# A nanobody interface with an Enterococcus DUF2187 protein

The target is a DUF2187 domain-containing protein from Enterococcus.

Target sequence: MEVNDIVIVSDEFKTTNGYLIGHIGRVTSIKKEKDNPITVTFFHTDDIEIFHESELTILKMGESNGGN

Starting nanobody, numbered sequentially along the chain: EVQLLESGGGEVQPGGSLRLSCAASGFTFSDYIMSWYRQAPGKQREWVSVITTDGSTFYAESVKGRFTISRDNAKNTLYLQMSSLRAEDTAVYYCTSLYINAEDPSRYPVYWGQGTLVTVKP

Predicted starting complex, target first:
């Protein structure tokens, strides 16, 4: 999983964020030292939440701008 | 103007099948991520399935193996084939559309249909 991946919340493995299942966002930060290292910014709310990667499913892999 | 119109809901027996349709207009259908959500009486809306612009499909655990999402870009239509229906599948089903612009994805709202009722009799 990489920053800028487009993800959907698909499980509530390590958090009590079950109300977020089905929300779609972009991975905006990864802090590998944390128990929940994945920061997602959601499109329609601009809310920010943290997740374990097992709670997320990648819908579209991110690209760096300037792609070939 | 964006419009999403669901159809195909109805009453079925447990173990039965239904196919839902969502007719889309007012946007370039093939550029949008399409999803199904559902809301049972007295419960929060929950995600059911999503299909990406490249045709990849993903499902909530509760429906994997029973539901199939598909799209027909030539007809601007999203489908949900439901099989092995259970009483807990009773809900209003909504289709949604989301455009992802990598430069500014927050500018595009999520669009919602009005819903179609699926009732699985006990």
């Amino acid at each position: 999983m990489e920053v800028n991946d487009i993800v959907i919340v698909s499980d509530e493995f390590k958090t009590t964020n079950g109300y977020l299942i089905g929300h779609i966002g972009r991975v905006t930060s990864i802090k590998k030292e944390k128990d929940n290292p994945i920061t997602v910014t959601f499109f329609h709310t601009d809310d920010i939440e943290i997740f374990h990667e097992s709670e997320l499913t990648i819908l579209k892999m991110g690209e760096s701008n300037g792609g070939n | 103007e964006v419009q999403l119109l669901e159809s195909g809901g109805g009453e079925v027996q447990p173990g039965g099948s239904l196919r839902l349709s969502c007719a889309a207009s007012g946007f370039t259908f093939s550029d949008y991520i399409m999803s199904w959500y559902r809301q049972a009486p007295g419960k929060q809306r929950e995600w059911v399935s999503v299909i990406t612009t490249d045709g990849s499909t993903f499902y909530a655990e509760s429906v994997k193996g029973r539901f199939t999402i598909s799209r027909d870009n030539a007809k601007n239509t999203l489908y949900l084939q439901m099989s092995s229906l259970r009483a807990e599948d009773t809900a209003v089903y909504y289709c949604t559309s989301l455009y992802i612009n990598a430069e500014d994805p927050s500018r595009y709202p999520v669009y919602w249909g009005q819903g179609t009722l699926v009732t699985v009799k006990p």

All structures and binding outcomes here are computed predictions, not measurements.

## CDR2 and CDR3

Trial 1 pairs F58I in CDR2 with L98F in CDR3, which presumably leaves binding on par with the starting design. The binder's Ile58 rests against the target's Thr57 and Leu59, as Phe58 does. Its Phe98 keeps leucine's contacts with target Ile24 and Phe43 and adds His44. The pose shifts, separating binder Val50 from target Leu59 and bringing binder Glu61 near the like-charged target Glu12, so gains and costs may cancel. The starting design remains the template, the best design so far on which each trial builds.

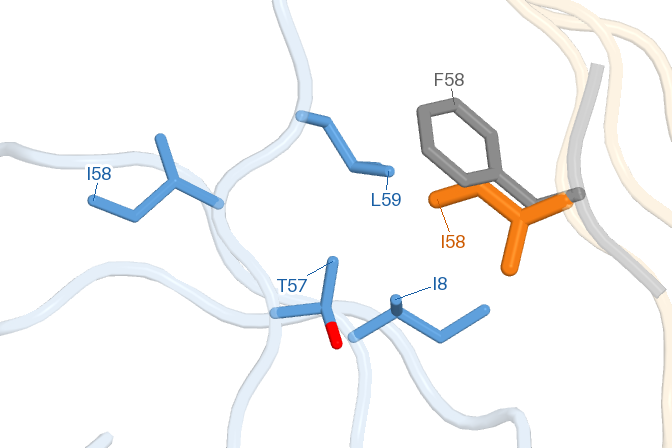
F58I beside target Ile8, Thr57 and Leu59, with the old side chain gray, the new one orange and target residues blue. The close-ups each come from a single predicted structure, whose polar contacts are dashed; some don't hold up in repeat predictions, and the text doesn't count them.

Trial 2 combines T52R in CDR2 with I100A in CDR3, and predicted binding is worse. In the template, Thr52 lies against target Leu59, and Ile100 against target Ile6 and Phe43. The variant cannot be placed reliably. Either a long, charged arginine beside a leucine or the loss of isoleucine's hydrophobic bulk could be responsible. Neither change is kept.

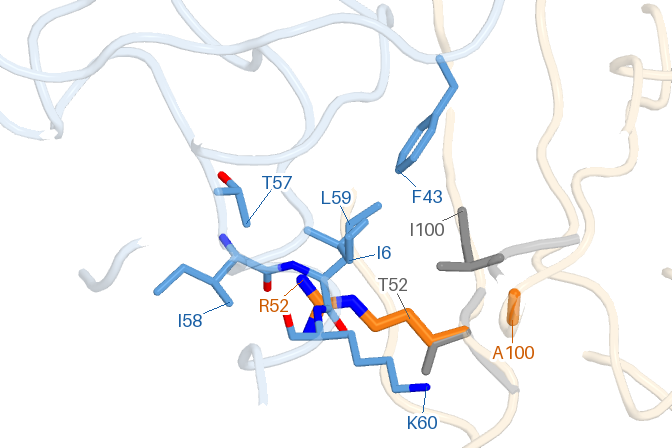
T52R and I100A laid onto the template's pose, near target Ile6, Phe43 and Leu59.

## The margins of CDR1 and CDR3

In trial 3, with D31N in CDR1, the binder is predicted to match the template. Neither aspartate nor asparagine makes lasting contact with the target, so removing the charge probably has little to act on. The template stays.

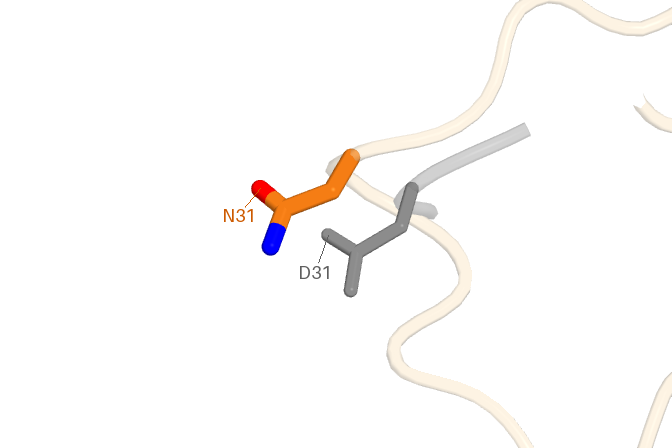
D31N, with no target residue close enough to draw.

For P105A in CDR3, trial 4 predicts no real change in affinity. The binder's Pro105 only grazes target Phe43, whereas Ala105 hydrogen-bonds through its backbone to target Arg26. As the pose shifts, Phe43 exchanges the binder's Ile100 for Tyr108 and Val110, and Tyr108 also meets target Ile6. The rearrangement brings no evident advantage and is not kept.

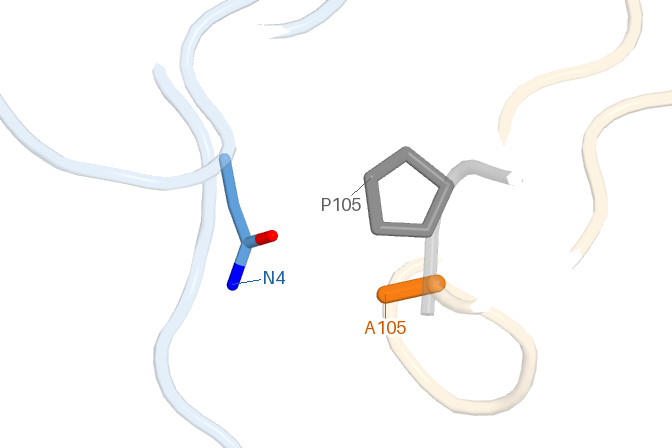
P105A near target Asn4, with the old binder laid onto the new pose.

Trial 5 makes P105R, which probably does little to computed affinity. Arg105 gives up proline's slight contact with target Phe43 and finds no stable partner. The pose again shifts, with binder Tyr108 replacing Ile100 against Phe43. This template seems to tolerate both small and large residues at 105, and proline stays.

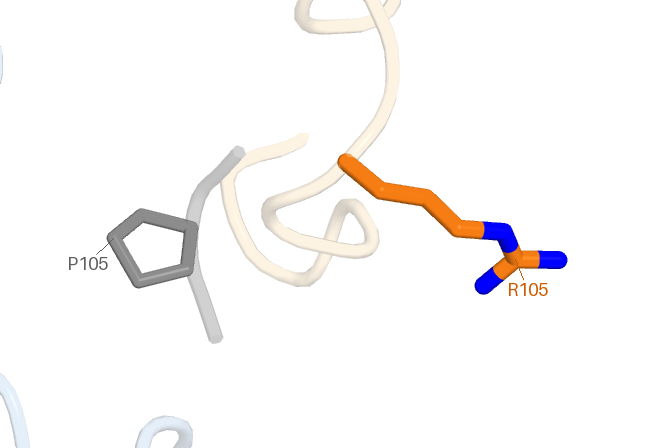
P105R, with the old binder laid onto the new pose and no target residue near enough to draw.

## CDR2 and the base of CDR3

In trial 6, F58R in CDR2 appears beneficial to predicted binding. The binder's Phe58 sits against target Thr57 and Leu59, while Arg58 merely brushes Ile8 and Thr57. In the shifted pose, binder Thr96 contacts and hydrogen-bonds to target His44, and framework Tyr37 meets target His23. Meanwhile, binder Val50 and Thr52 lose their packing against Leu59, and Ile100 leaves target Phe43. The gain may come from this repositioning more than from arginine's own contacts. F58R enters the template.

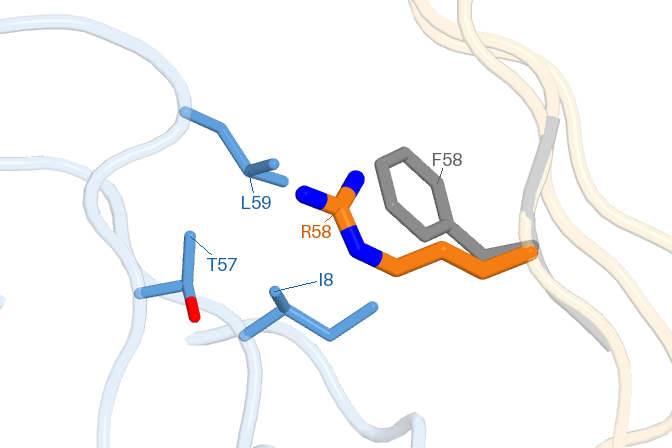
F58R near target Ile8, Thr57 and Leu59, with the old binder laid onto the new pose.

Trial 7 introduces T96V at the base of CDR3, presumably making binding inferior to the template's. Valine is close to threonine in shape but lacks the hydroxyl that can hydrogen-bond to target His44. No dependable pose emerges for the variant. That so small a change matters suggests that this polar contact helps seat the binder. Thr96 stays.

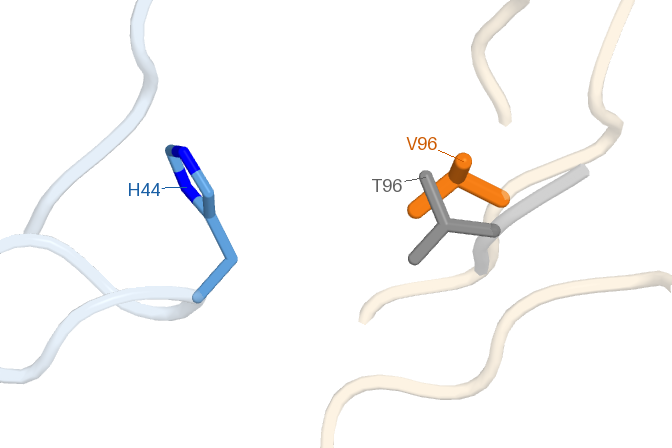
T96V beside target His44.

Under trial 8's changes, T52V in CDR2 and P109E in CDR3, modelled binding is better. Thr52 only skims target Leu59, and Val52, Pro109 and Glu109 have no consistent partner. Elsewhere, binder Ile33 gains target Met61, Leu98 gains target His44, and Ile100 returns to target Phe43. Ile100 also loses its packing and backbone hydrogen bond with target Lys60, and binder Tyr108 leaves target Ile6. The benefit looks indirect and cannot be assigned to either change. Both are carried forward.

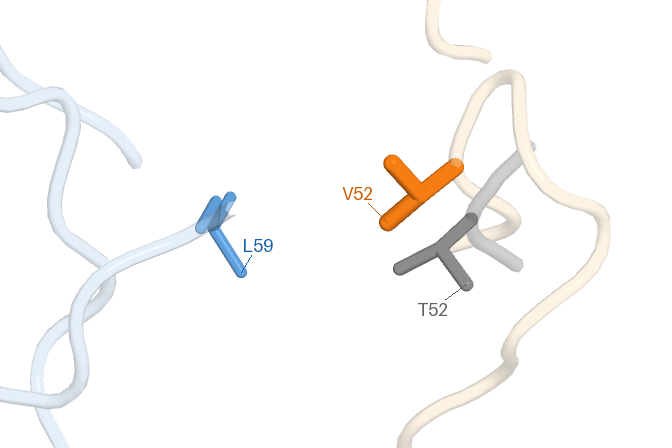
T52V beside target Leu59.

## Around the target's Phe43, His44 and Ile8

Trial 9 makes Y108I and V110T in CDR3, and the predicted outcome is a loss of affinity. Ile108 still touches target Phe43, but Thr110 keeps only His44 of valine's target partners, Phe43 and His44. His44 also loses its hydrogen bond to binder Thr96 and its contacts with Tyr37 and Leu98. New hydrogen bonds, from Arg58 to target Ser10 and from the Pro105 backbone to target Arg26, apparently do not compensate. The pair is dropped.

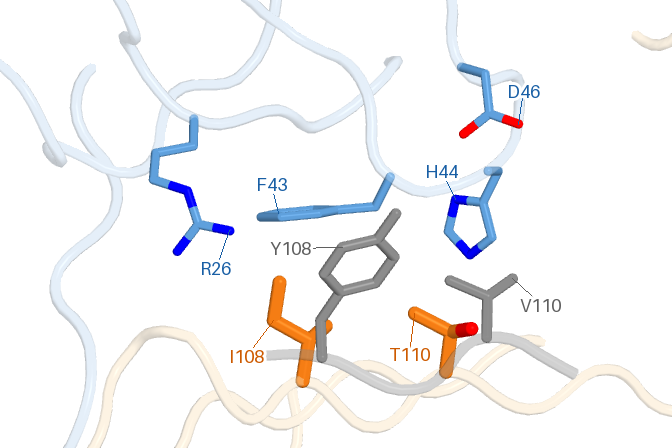
Y108I and V110T with target Arg26, Phe43, His44 and Asp46.

Trial 10, L98N in CDR3, points to a possible loss of predicted affinity. Leu98 spans target Ile24, Phe43 and His44, whereas the smaller, polar asparagine leaves Ile24 and scarcely reaches the others. Binder Thr96 loses His44 too, and Tyr37 leaves target His23. New contacts with target Lys60, Thr57 and Asp11 seem a poor exchange for covering this largely hydrophobic patch. Leu98 stays.

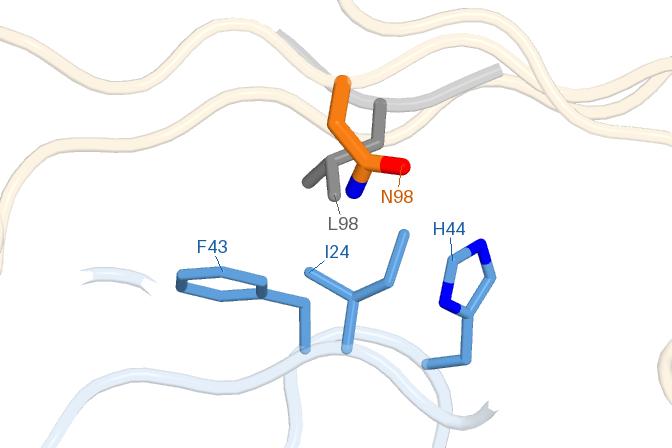
L98N facing target Ile24, Phe43 and His44.

In trial 11, I100P in CDR3 appears inconsequential for modelled binding. Proline preserves isoleucine's contacts with target Ile6 and Phe43 and adds Met61, while binder Tyr37 loses target His23 and Val110 loses target His44. A compact nonpolar ring can apparently stand in for isoleucine here. The template is unchanged.

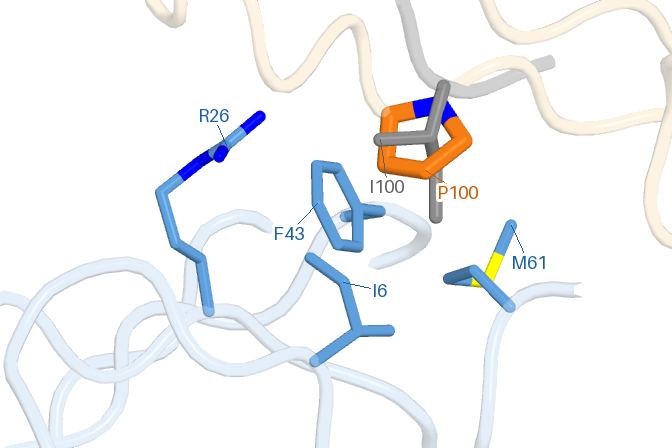
I100P among target Ile6, Arg26, Phe43 and Met61.

Trial 12 makes R58G in CDR2, and binding is expected to be inferior to the template's. Arg58 now lies against target Ile8, and glycine, having no side chain, loses that contact without replacing it. Arginine's long hydrocarbon stem may be useful against an isoleucine, although glycine could also loosen the backbone. Arg58 stays.

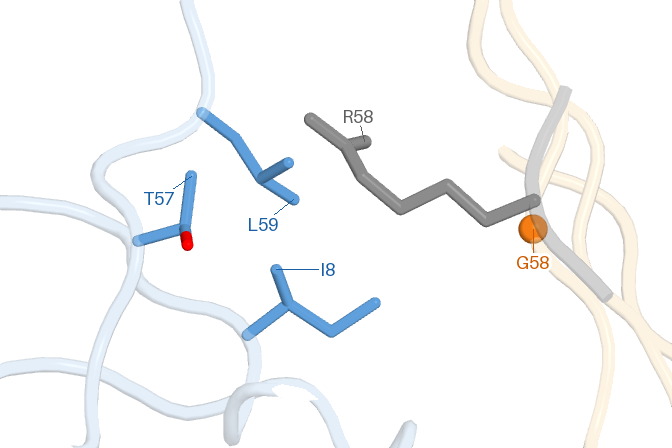
R58G near target Ile8, Thr57 and Leu59.

Under L98F alone, in trial 13, predicted binding is worse. Phe98 retains target Ile24 but loses Phe43 and His44. Binder Thr96 also parts from His44, and Tyr37 from target His23, although Trp47 gains target Ile8 and Arg58 gains target Thr57. The same change is tolerated in trial 1, alongside F58I and in another pose, so the larger ring may fit the present arrangement less well. Leucine is kept.

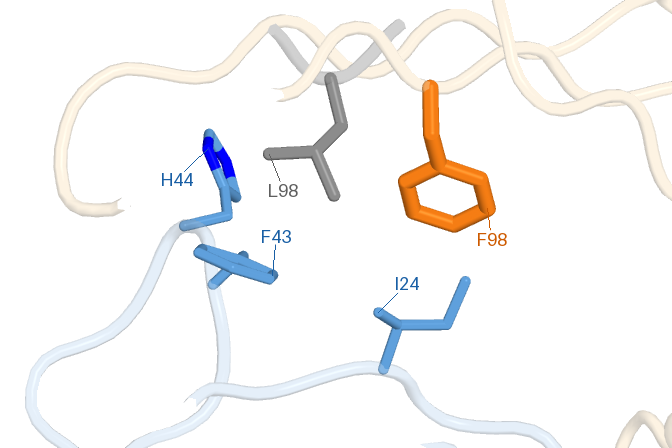
L98F facing target Ile24, Phe43 and His44.

## The middle of CDR3 and position 58

With Y99W in CDR3, the binder of trial 14 is predicted to outbind the template. Neither tyrosine nor tryptophan holds a persistent contact with the target at this stage, so the contacts do not explain the gain. Y99W joins the template.

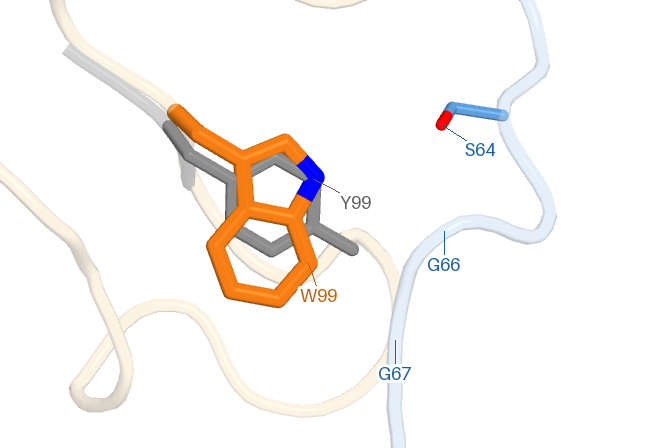
Y99W near target Ser64, Gly66 and Gly67.

Trial 15 combines P105Y and Y108R in CDR3, with a large predicted loss of affinity. Pro105 rests on target Asn4 and Arg26, whereas Tyr105 lies on Ile6 and Met61. Arg108 keeps tyrosine's contact with target Phe43, hydrogen-bonds to its backbone and forms a salt bridge with target Asp46. These attractive-looking contacts do not account for the loss, and neither change can be blamed alone. Both are discarded.

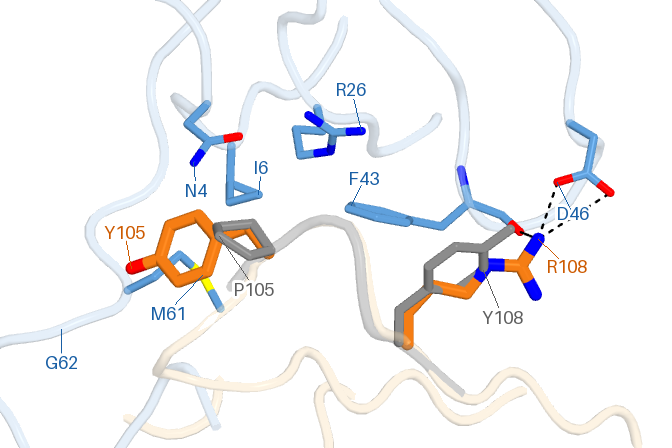
P105Y and Y108R with target Asn4, Ile6, Arg26, Phe43, Asp46 and Met61.

Trial 16, R58N in CDR2, signals a possible large loss of computed affinity. Asparagine hardly reaches target Ile8, on which arginine rests, while binder Val52 gains target Leu59. Together with R58G, this suggests that length, positive charge or both matter here, although the contacts do not explain the size of the drop. Arg58 stays.

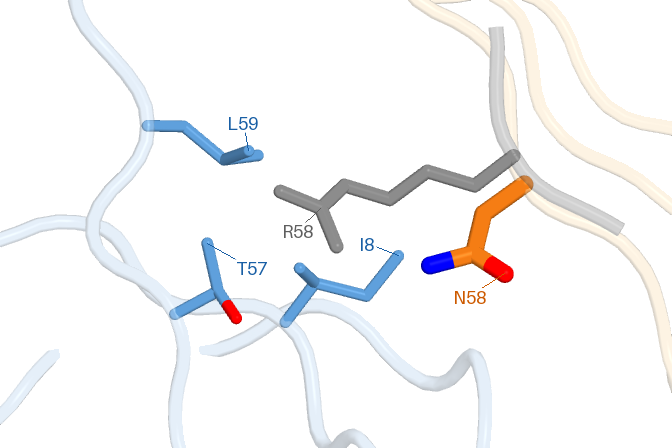
R58N near target Ile8, Thr57 and Leu59.

## CDR1 and the target's C-terminal end

In trial 17, D31N returns in CDR1 and appears beneficial to predicted binding. Asp31 has no regular partner, but Asn31 hydrogen-bonds to the backbone of target Gly67. Binder Thr28 also bonds to the backbone of target Asn68, and Tyr32 settles against that residue. Unlike charged aspartate, asparagine can donate a hydrogen bond. Since the same change is neutral in trial 3, the intervening changes presumably make this contact possible. D31N is carried forward.

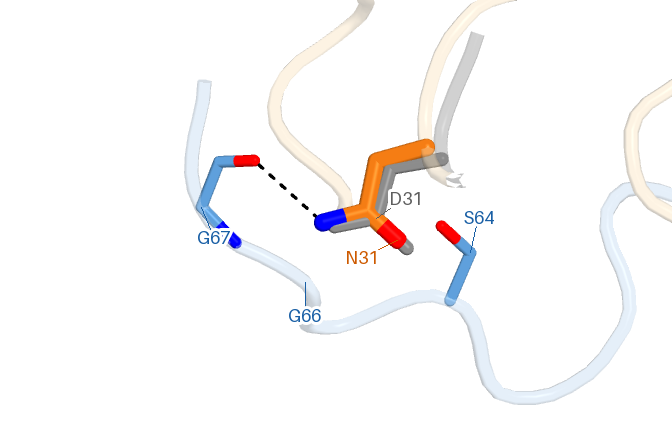
D31N near target Ser64, Gly66 and Gly67.

Trial 18 makes T28Y in CDR1, presumably leaving binding on par with the template. Threonine's hydrogen bond to the backbone of target Asn68 gives way to tyrosine lying against the same residue. The exchange seems about even, and Thr28 stays.

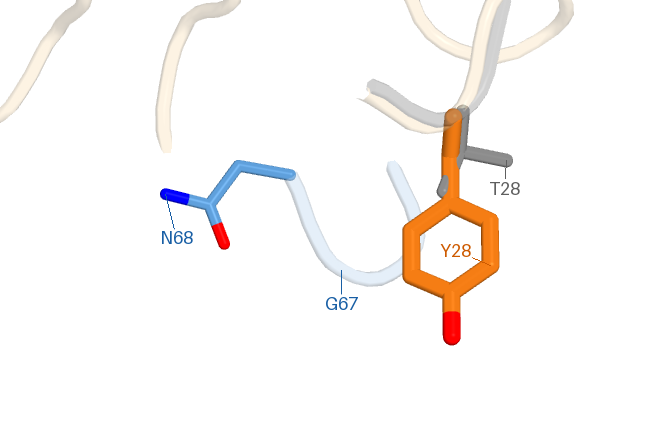
T28Y beside target Gly67 and Asn68.

## The whole interface

The best design is that of trial 17, carrying D31N, T52V, F58R, Y99W and P109E. It is predicted to bind far better than the start, and its interface is modelled with confidence.

Final sequence: EVQLLESGGGEVQPGGSLRLSCAASGFTFSNYIMSWYRQAPGKQREWVSVIVTDGSTRYAESVKGRFTISRDNAKNTLYLQMSSLRAEDTAVYYCTSLWINAEDPSRYEVYWGQGTLVTVKP

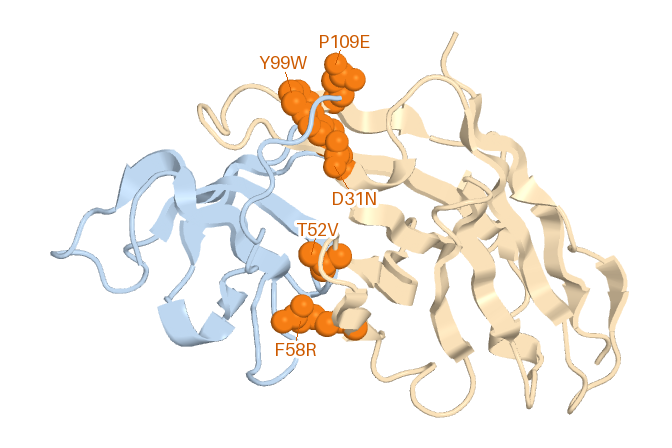
The final complex, with the target pale blue, the binder pale orange and side chains that differ from the start as orange spheres.

The predictions favor a CDR3 that covers the target's Phe43 and His44, together with Ile6 and Ile24. This calls for threonine's hydroxyl at 96, leucine at 98 and a nonpolar residue such as isoleucine or proline at 100, supported by Tyr108, Val110 and framework Trp112. Nearby, binder Ile33 meets target Ile24 and Met61, while Tyr37 and Trp47 cover target Ile21 through His23. At binder position 58, arginine against target Ile8 fares best of the residues tried.

They also favor engaging the target's C-terminal end with hydrogen-bonding and aromatic side chains. In the final model, binder Trp99, Asn31 and Thr28 bond to the backbones of target Gly66, Gly67 and Asn68, respectively. The binder's Glu109 also hydrogen-bonds to Asn68, and its Tyr32 and Trp99 lie against that residue.

The predictions disfavor valine at 96, asparagine or phenylalanine at 98 in the later pose, and glycine or asparagine at 58. They also count against three pairs whose members cannot be judged separately: T52R with I100A, Y108I with V110T, and especially P105Y with Y108R. A recurring warning sign is the loss of the hydrogen bond between binder Thr96 and target His44, even when new contacts form elsewhere.